Substitutions in a nanobody against a CARD domain-containing protein

The target is a CARD domain-containing protein from Sinocyclocheilus.

Target sequence, possibly a single domain: LKMAEIIVKNKLNLIKWLSSDHVILLQHVQVNQLIPTAQYRELMDMTGKDRVVIKLLDIILGKGENVCRDFLDLLKNDDVNELYPELRGWIKTVDTKDNALCTLIERPKLYSFIPYRHVKNRLKVHLVKLWLIFS

Starting nanobody: QVQLVESGGGLVRPGGSLRLSCAASGSISRITVMGWYRQAPGKQRELVARISRYGDTEYADSVKGRFTISRDNAKNAVYLQMNSLKPEDTAVYYCNALSLLRGSASYWGQGTQVTVSS

Co-folded model of the target and the binder:
């Protein structure tokens, strides 16, 4: 519920920020199949920039935490947030990390302790993944 | 970087079946969509089937009812079961993966040949 809560808490801002270029946003949503094709088509048939964004956010919220996380990660993508200057500053502050990735590092010295371990280890994993992409 | 390795292509008679497999490795944590495209000689590459990590599927009209895509998220692998194969299904089949990381990068396998012939 953490990702859904982030969206709900910021819903009015997201509507304002995303409405200016909602068609391109929908292309990113469709390409990544964050929602079923039928719902994408329904959104493309609607009129009204704000109404489309509202409906999209409601669909995302109804799909659960993993879809909410993927949507926020989509917004972190430079190709997407570059369209929305105010969003760009805000989305950088949003933590979408999945703590489960690092939770089993417990004992002995291999993974013994994780005080804030999920956060720190997620950052290291993200940096390694970024490095692999650039390599 | 995401590496995709296809397997399962080959020669089959009309009406036969094949199962294609594709495994992803590397920077795989943000792969959202995996799928199969095909390209016959002299034609453009076309979507065959794709599947989200939530299980939502999309098929080309020409393969609906005959092909089934499935995905194993734990293995980051995608499979295409191809039944009732026809000569017009002859093509090189490419695995494709889309990642949200770093600008929604798209990755392709090297392709596997499927030939449907008497």
């Amino acid at each position: 519920l953490k990702m859904a809560e982030i969206i709900v808490k910021n819903k009015l801002n997201l509507i304002k920020w995303l409405s200016s270029d909602h068609v391109i946003l929908l292309q990113h949503v469709q390409v990544n199949q964050l929602i079923p094709t039928a719902q994408y088509r329904e959104l493309m048939d609607m009129t009204g920039k704000d109404r489309v964004v509202i409906k999209l956010l409601d669909i995302i919220l109804g799909k659960g935490e993993n879809v909410c996380r993927d949507f926020l990660d989509l917004l972190k993508n430079d190709d997407v947030n570059e369209l929305y200057p105010e969003l760009r500053g805000w989305i950088k502050t949003v933590d979408t990390k999945d703590n489960a990735l690092c939770t089993l590092i417990e004992r002995p010295k291999l993974y013994s302790f994780i005080p804030y371990r999920h956060v720190k280890n997620r950052l290291k994993v993200h940096l390694v993944k970024l490095w692999l992409i650039f390599s | 970087q995401v590496q995709l390795v296809e397997s399962g292509g080959g020669l089959v008679r009309p009406g036969g079946s094949l199962r294609l497999s594709c495994a992803a490795s590397g920077s795989i944590s943000r792969i959202t969509v995996m799928g199969w495209y095909r390209q016959a000689p002299g034609k453009q590459r076309e979507l065959v089937a794709r599947i989200s990590r939530y299980g939502d599927t999309e098929y080309a009209d020409s393969v609906k009812g005959r092909f089934t895509i499935s995905r194993d998220n734990a293995k980051n692998a995608v499979y295409l079961q191809m039944n009732s194969l026809k000569p017009e299904d002859t093509a090189v089949y490419y695995c494709n993966a889309l990642s949200l990381l770093r600008g929604s990068a798209s990755y392709w396998g090297q392709g596997t040949q499927v030939t449907v012939s008497s």

All structures and outcomes here are computational predictions, untested by experiment.

1. Q: The starting binder is the first parent. Its Ser27 has no steady partner, while Leu100 rests against target Asn32, Asp70 and Leu74 and makes a backbone hydrogen bond to Asn77. What do Ser27Gly and Leu100Glu do?

A: They are predicted to be harmful, so the parent stays. No reliable pose emerges. Glutamate may be repelled by target Asp70, although the glycine could also contribute.

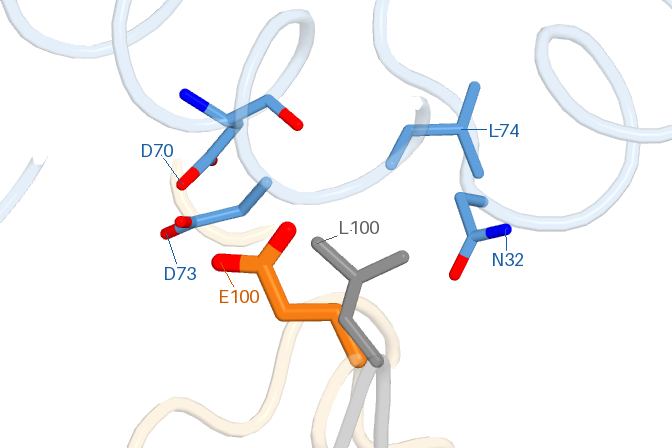
Leu100Glu overlaid on the parent's pose near target Asn32, Asp70 and Leu74, with the old side chain gray, the new one orange and target residues blue. Dashes in these pictures mark polar contacts in a single prediction; the description keeps to bonds found in a majority of the models.

2. Q: Binder Asp56 grazes target Gln33 and Pro36, and binder Ser104 hydrogen-bonds to target Asn77. How do Asp56Tyr and Ser104Tyr fare?

A: Predicted binding is about the same, and neither is kept. Tyr56 lies against target Ile35 and Pro36, while Tyr104 hydrogen-bonds to target His28 and Asn32 and touches Leu74. The pose shifts and binder Glu58 loses its bond to target Gln33, perhaps offsetting these gains.

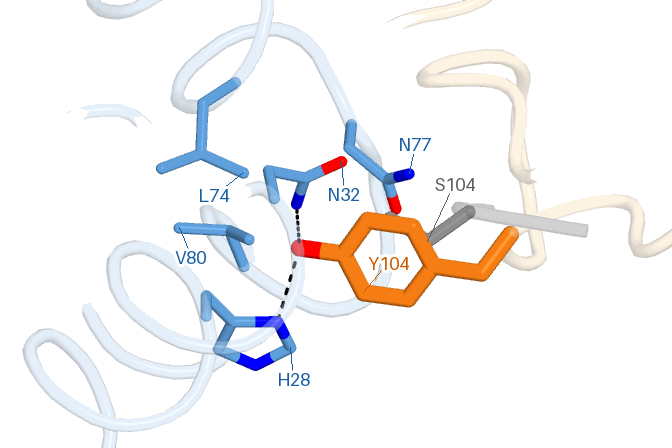
Ser104Tyr with target His28, Asn32, Leu74 and Asn77.

3. Q: Binder Thr32 hydrogen-bonds to target Asn32, binder Glu58 bonds to target Gln33 and Thr37, and binder Ser99 has no steady partner. What follows from Thr32Ser, Glu58Asn and Ser99Asp?

A: The set is predicted to be beneficial and gives the new parent. In a shifted pose, Ser32 keeps the bond to target Asn32 and nestles against it, while Asn58 only brushes target Gln33 and Val125. Losing threonine's methyl group may allow a closer fit, but this trial isolates no substitution.

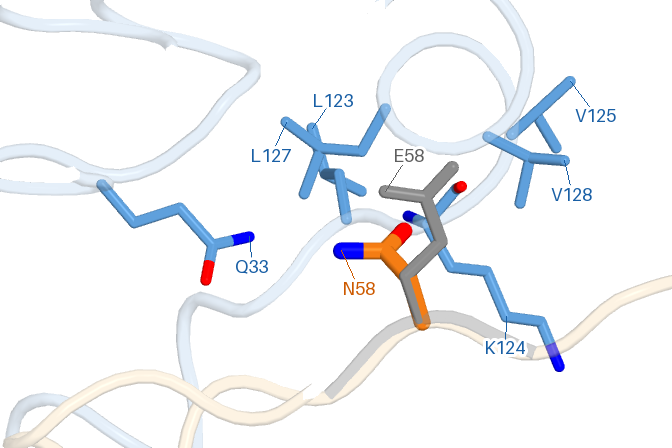
Glu58Asn near target Gln33 and Val125, with the old binder overlaid on the new pose.

4. Q: Binder Ser52, in CDR2, sits against target Gln33. What is the effect of Ser52His?

A: It is predicted to destabilize the complex greatly and is dropped. The binder cannot be placed reliably, plausibly because a histidine ring does not fit where serine does.

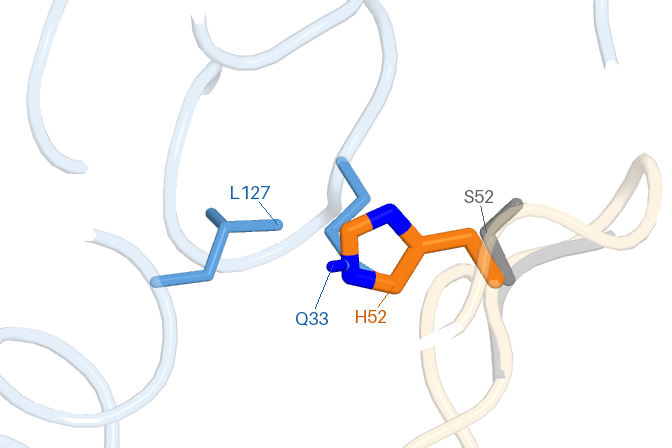
Ser52His overlaid on the parent's pose near target Gln33 and Leu127.

5. Q: Binder Arg53 forms a salt bridge with target Asp70, binder Asn58 brushes target Gln33 and Val125, and binder Ser104 now hydrogen-bonds to target Asp79. What about Arg53Met, Asn58Arg and Ser104Gly?

A: Predicted binding is far weaker, and the parent stands. There is no trustworthy pose to inspect, but methionine cannot form the salt bridge and glycine lacks serine's hydroxyl, so both target aspartates probably lose interactions.

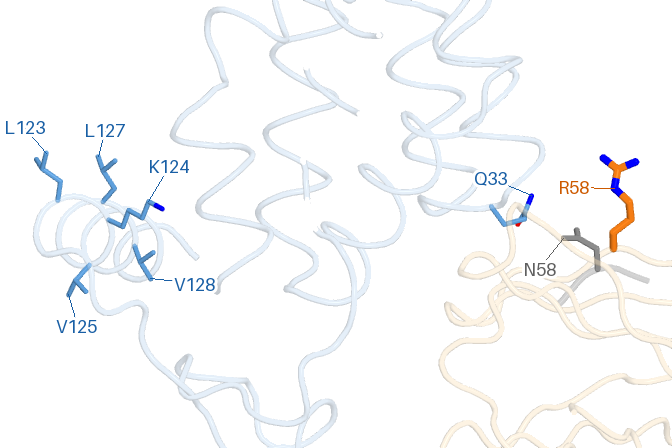
Asn58Arg with target Gln33, Lys124 and Val125.

6. Q: Binder Tyr54, in CDR2, leans on target Val67 and hydrogen-bonds to Asp70 and the backbone of Asn66. How does Tyr54Val compare?

A: It is predicted to be highly deleterious and is discarded. No dependable pose remains. Valine is hydrophobic too, but probably cannot replace the ring's reach or the hydroxyl's bonding.

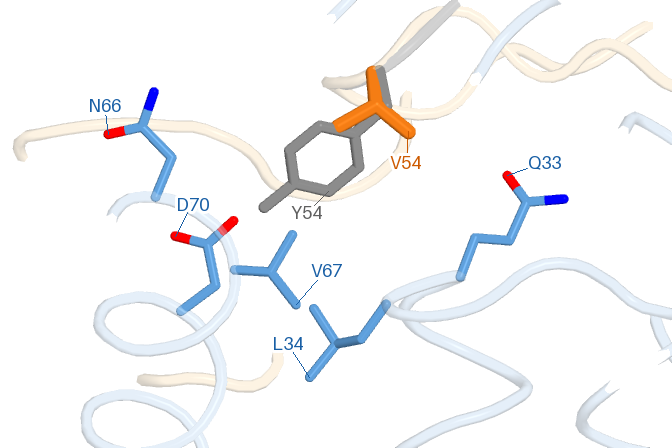
Tyr54Val overlaid on the parent's pose near target Asn66, Val67 and Asp70.

7. Q: Binder Asn58 lightly touches target Gln33 and Val125, while binder Leu100 fits against target Asn32, Asp70, Asp73 and Leu74. What happens with Asn58Leu and Leu100Val?

A: The pair is predicted to be very harmful, leaving the parent in place. The pose is uncertain. The shorter, branched valine may fill leucine's site poorly, though Leu58 could share the blame.

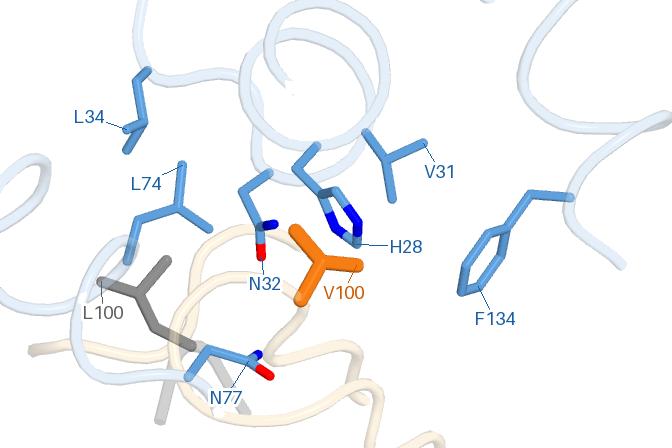
Leu100Val overlaid on the parent's pose near target Asn32, Leu74 and Asn77.

8. Q: Asn58Glu restores the binder's original residue where asparagine skims target Gln33 and Val125. What changes?

A: The substitution is predicted to be neutral, and Asn58 stays. The pose shifts, with glutamate only grazing target Gln33. This suggests that the gain in trial 3 comes from Thr32Ser, Ser99Asp or both.

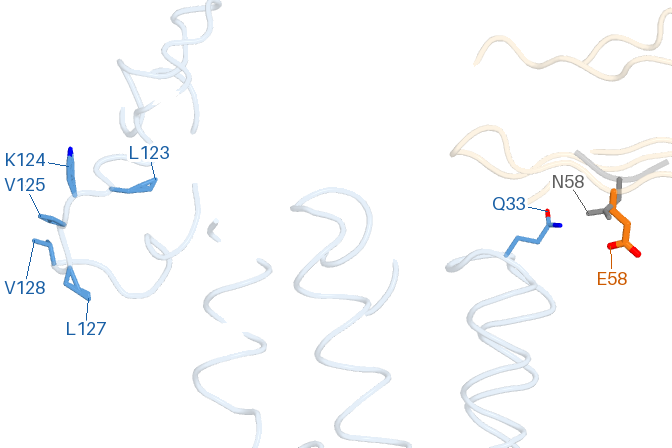
Asn58Glu with target Gln33, Lys124 and Val125.

9. Q: In the binder's CDR3, Asp99 has no steady partner and Gly103 makes a backbone hydrogen bond to target Asn77. What do Asp99Asn and Gly103Asn bring?

A: Predicted binding is weaker, so both are dropped. Neither asparagine holds a contact, and in the shifted pose binder Leu98 loses its packing against target Val31. The loop may depend on glycine's flexibility or aspartate's charge.

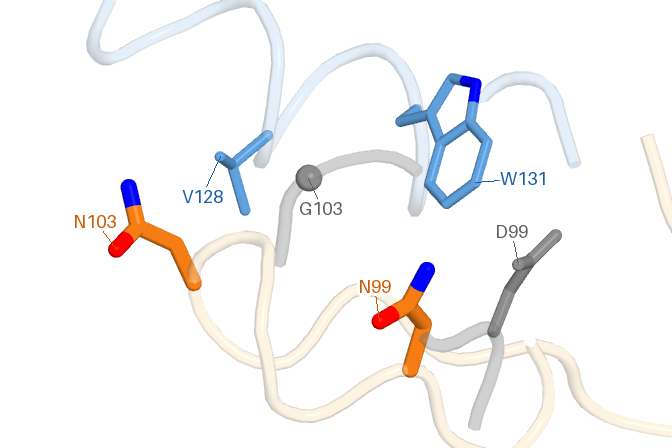
Gly103Asn and Asp99Asn with target Val128 and Trp131, the old binder overlaid on the new pose.

10. Q: Binder Ser32 hydrogen-bonds to target Asn32. Binder Arg50 and Ile51 graze target Gln33, and the arginine also skims target Val31. How do Ser32Asp, Arg50Tyr and Ile51Leu fare?

A: They are predicted to destabilize the complex severely, and none is kept. With no credible pose the cause is unclear, but a new charge or ring may fit badly against target residues 31 to 33.

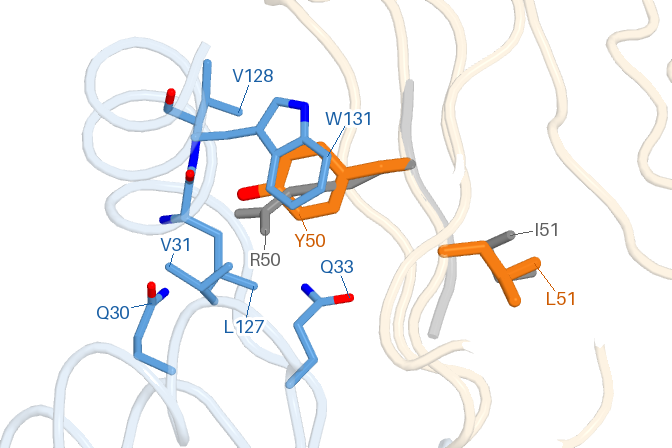
Arg50Tyr and Ile51Leu overlaid on the parent's pose near target Gln30, Val31 and Gln33.

11. Q: Binder Asp56 lies against target Arg122, binder Tyr59 has no steady partner, and binder Gly103 bonds to target Asn77. What results from Asp56Pro, Tyr59Glu and Gly103Glu?

A: Predicted binding is much weaker, and the parent remains. The variant has no reliable placement. Proline may distort CDR2, or losing glycine may strain CDR3, but the effects cannot be separated.

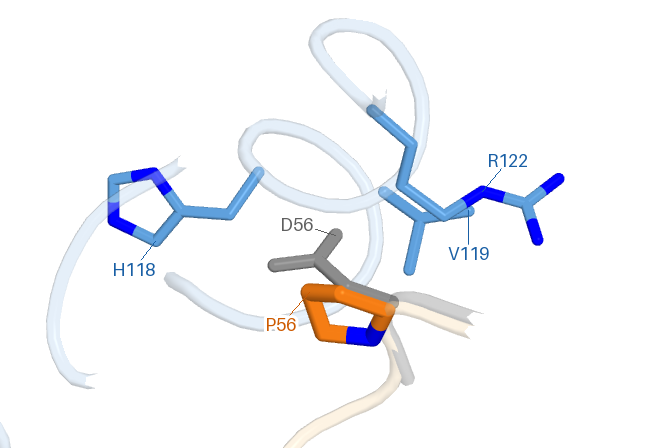
Asp56Pro overlaid on the parent's pose near target His118, Val119 and Arg122.

12. Q: Binder Arg30, in CDR1, forms salt bridges with target Asp70 and Asp73 beside the like-charged Arg69. Binder Asp56 touches target Arg122. What about Arg30Asn and Asp56Asn?

A: The pair is predicted to be harmless but is not adopted. The pose shifts, Asn56 grazes target Gln33, and Asn30 hydrogen-bonds to both target aspartates. Those bonds, with less repulsion from target Arg69, may compensate for the lost salt bridges.

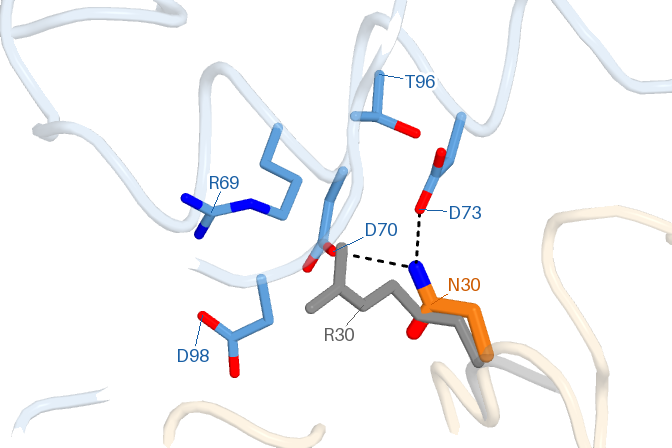
Arg30Asn with target Arg69, Asp70 and Asp73.

13. Q: Binder Ala105 and Ser106, late in CDR3, make no lasting target contact. What do Ala105Gly and Ser106Gly do?

A: They are predicted to be helpful and join the parent. Neither glycine gains a contact, but the pose shifts. Binder Arg50, Asp56 and Arg102 gain hydrogen bonds to target Val31, Gln33 and Asn77 respectively, while binder Arg30 and Gly103 lose their links to target Asp70 and Asn77. A more flexible loop may settle more easily.

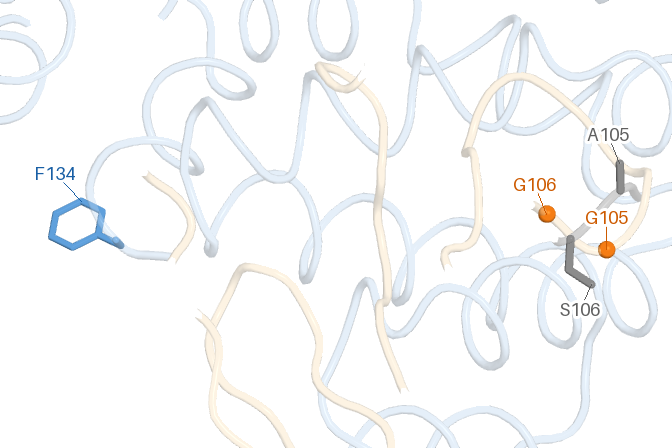
Ala105Gly and Ser106Gly with target Phe134.

14. Q: Binder Asp56 makes a backbone hydrogen bond to target Gln33, binder Leu98 rests on target Val31, and binder Gly103 skims target Asn77 and Asp79. How do Asp56His, Leu98Val and Gly103Ser compare?

A: They are predicted to be deleterious and are dropped. In a shifted pose, His56 meets target Ile35 and Pro36, Ser103 brushes target Asp79, and Val98 scarcely reaches target Val31. Binder Leu101 also loses its packing against target Lys76. Poorer nonpolar contact is a plausible cause.

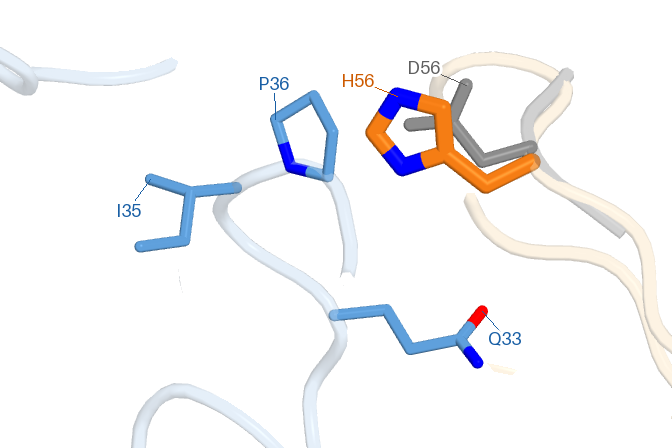
Asp56His with target Gln33, Ile35 and Pro36.

15. Q: Binder Ile28, in CDR1, has no steady target contact. What is the effect of Ile28Asp?

A: Predicted binding is stronger, and this variant becomes the parent. Asp28 has no steady partner either. Binder Arg30 regains its salt bridge with target Asp70, while the hydrogen bonds gained in trial 13 disappear. The effect seems indirect, and the contacts do not clearly explain it.

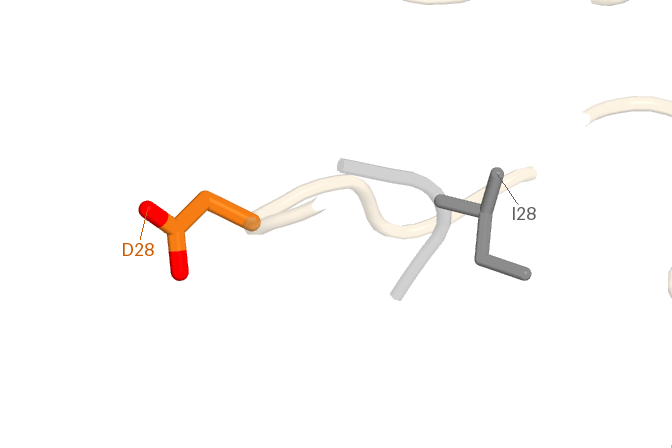
Ile28Asp, with the old binder overlaid on the new pose and no target residue close enough to draw.

16. Q: Binder Leu98 lies against target Val31, and binder Arg102 grazes target Asn77. What follows from Leu98Asp and Arg102Lys?

A: The pair is predicted to be very harmful and is not kept. Lys102 makes a backbone hydrogen bond to target Asn77, but Asp98 hardly touches target Val31. As the pose shifts, binder Ser52 loses its packing against target Gln33, and binder Tyr54 its bond to target Asn66. A charge facing nonpolar valine is the likelier culprit, though it is not tested alone.

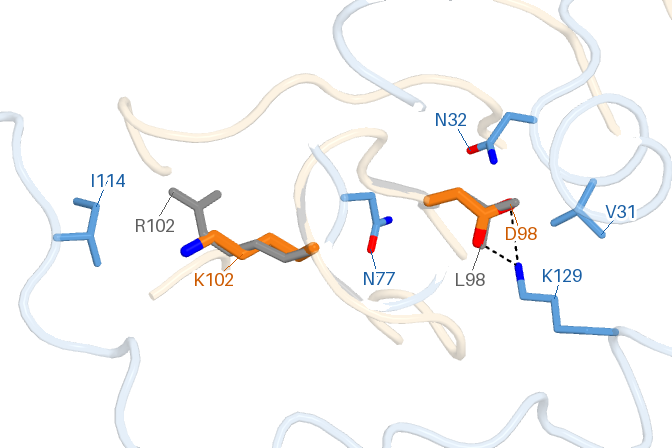
Leu98Asp and Arg102Lys near target Val31, Asn32 and Asn77, with the old binder overlaid on the new pose.

The best design overall comes from trial 15 and carries Ile28Asp, Thr32Ser, Glu58Asn, Ser99Asp, Ala105Gly and Ser106Gly. Its predicted binding is far stronger than the starting nanobody's, with moderate confidence in the modelled interface.

Final sequence: QVQLVESGGGLVRPGGSLRLSCAASGSDSRISVMGWYRQAPGKQRELVARISRYGDTNYADSVKGRFTISRDNAKNAVYLQMNSLKPEDTAVYYCNALDLLRGSGGYWGQGTQVTVSS

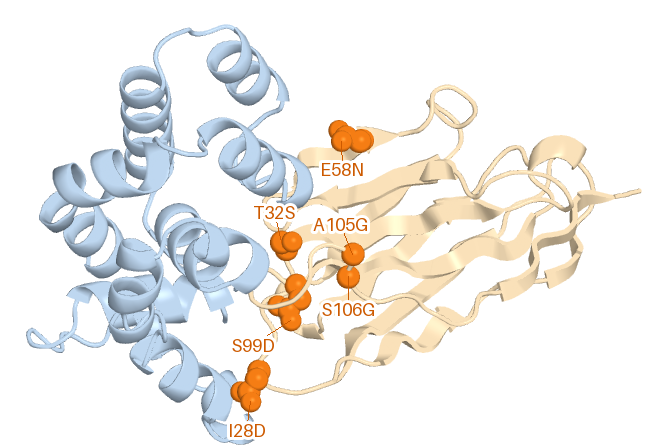
The final complex, with the target pale blue, the binder pale orange and side chains that differ from the start as orange spheres.

The predictions favor a binder that covers target Val31 to Gln33 and the largely acidic surface from Asn66 to Asp79. On the binder, that means small serines at 32 and 52, Val33 against target Asn32 and Gln33, and leucines at 98 and 100 facing target Val31 and Leu74. Binder Tyr54 and probably Arg53 suit target Asp70, while binder position 30 accepts either arginine or asparagine as a hydrogen-bond donor. Away from direct contact, the predictions favor binder Asp28 and the glycine pair at 105 and 106.

They most clearly disfavor histidine at binder position 52 and valine at 54. Valine or an acidic residue at 98 or 100, and replacement of Gly103, also look best avoided, though that evidence comes only from combined substitutions.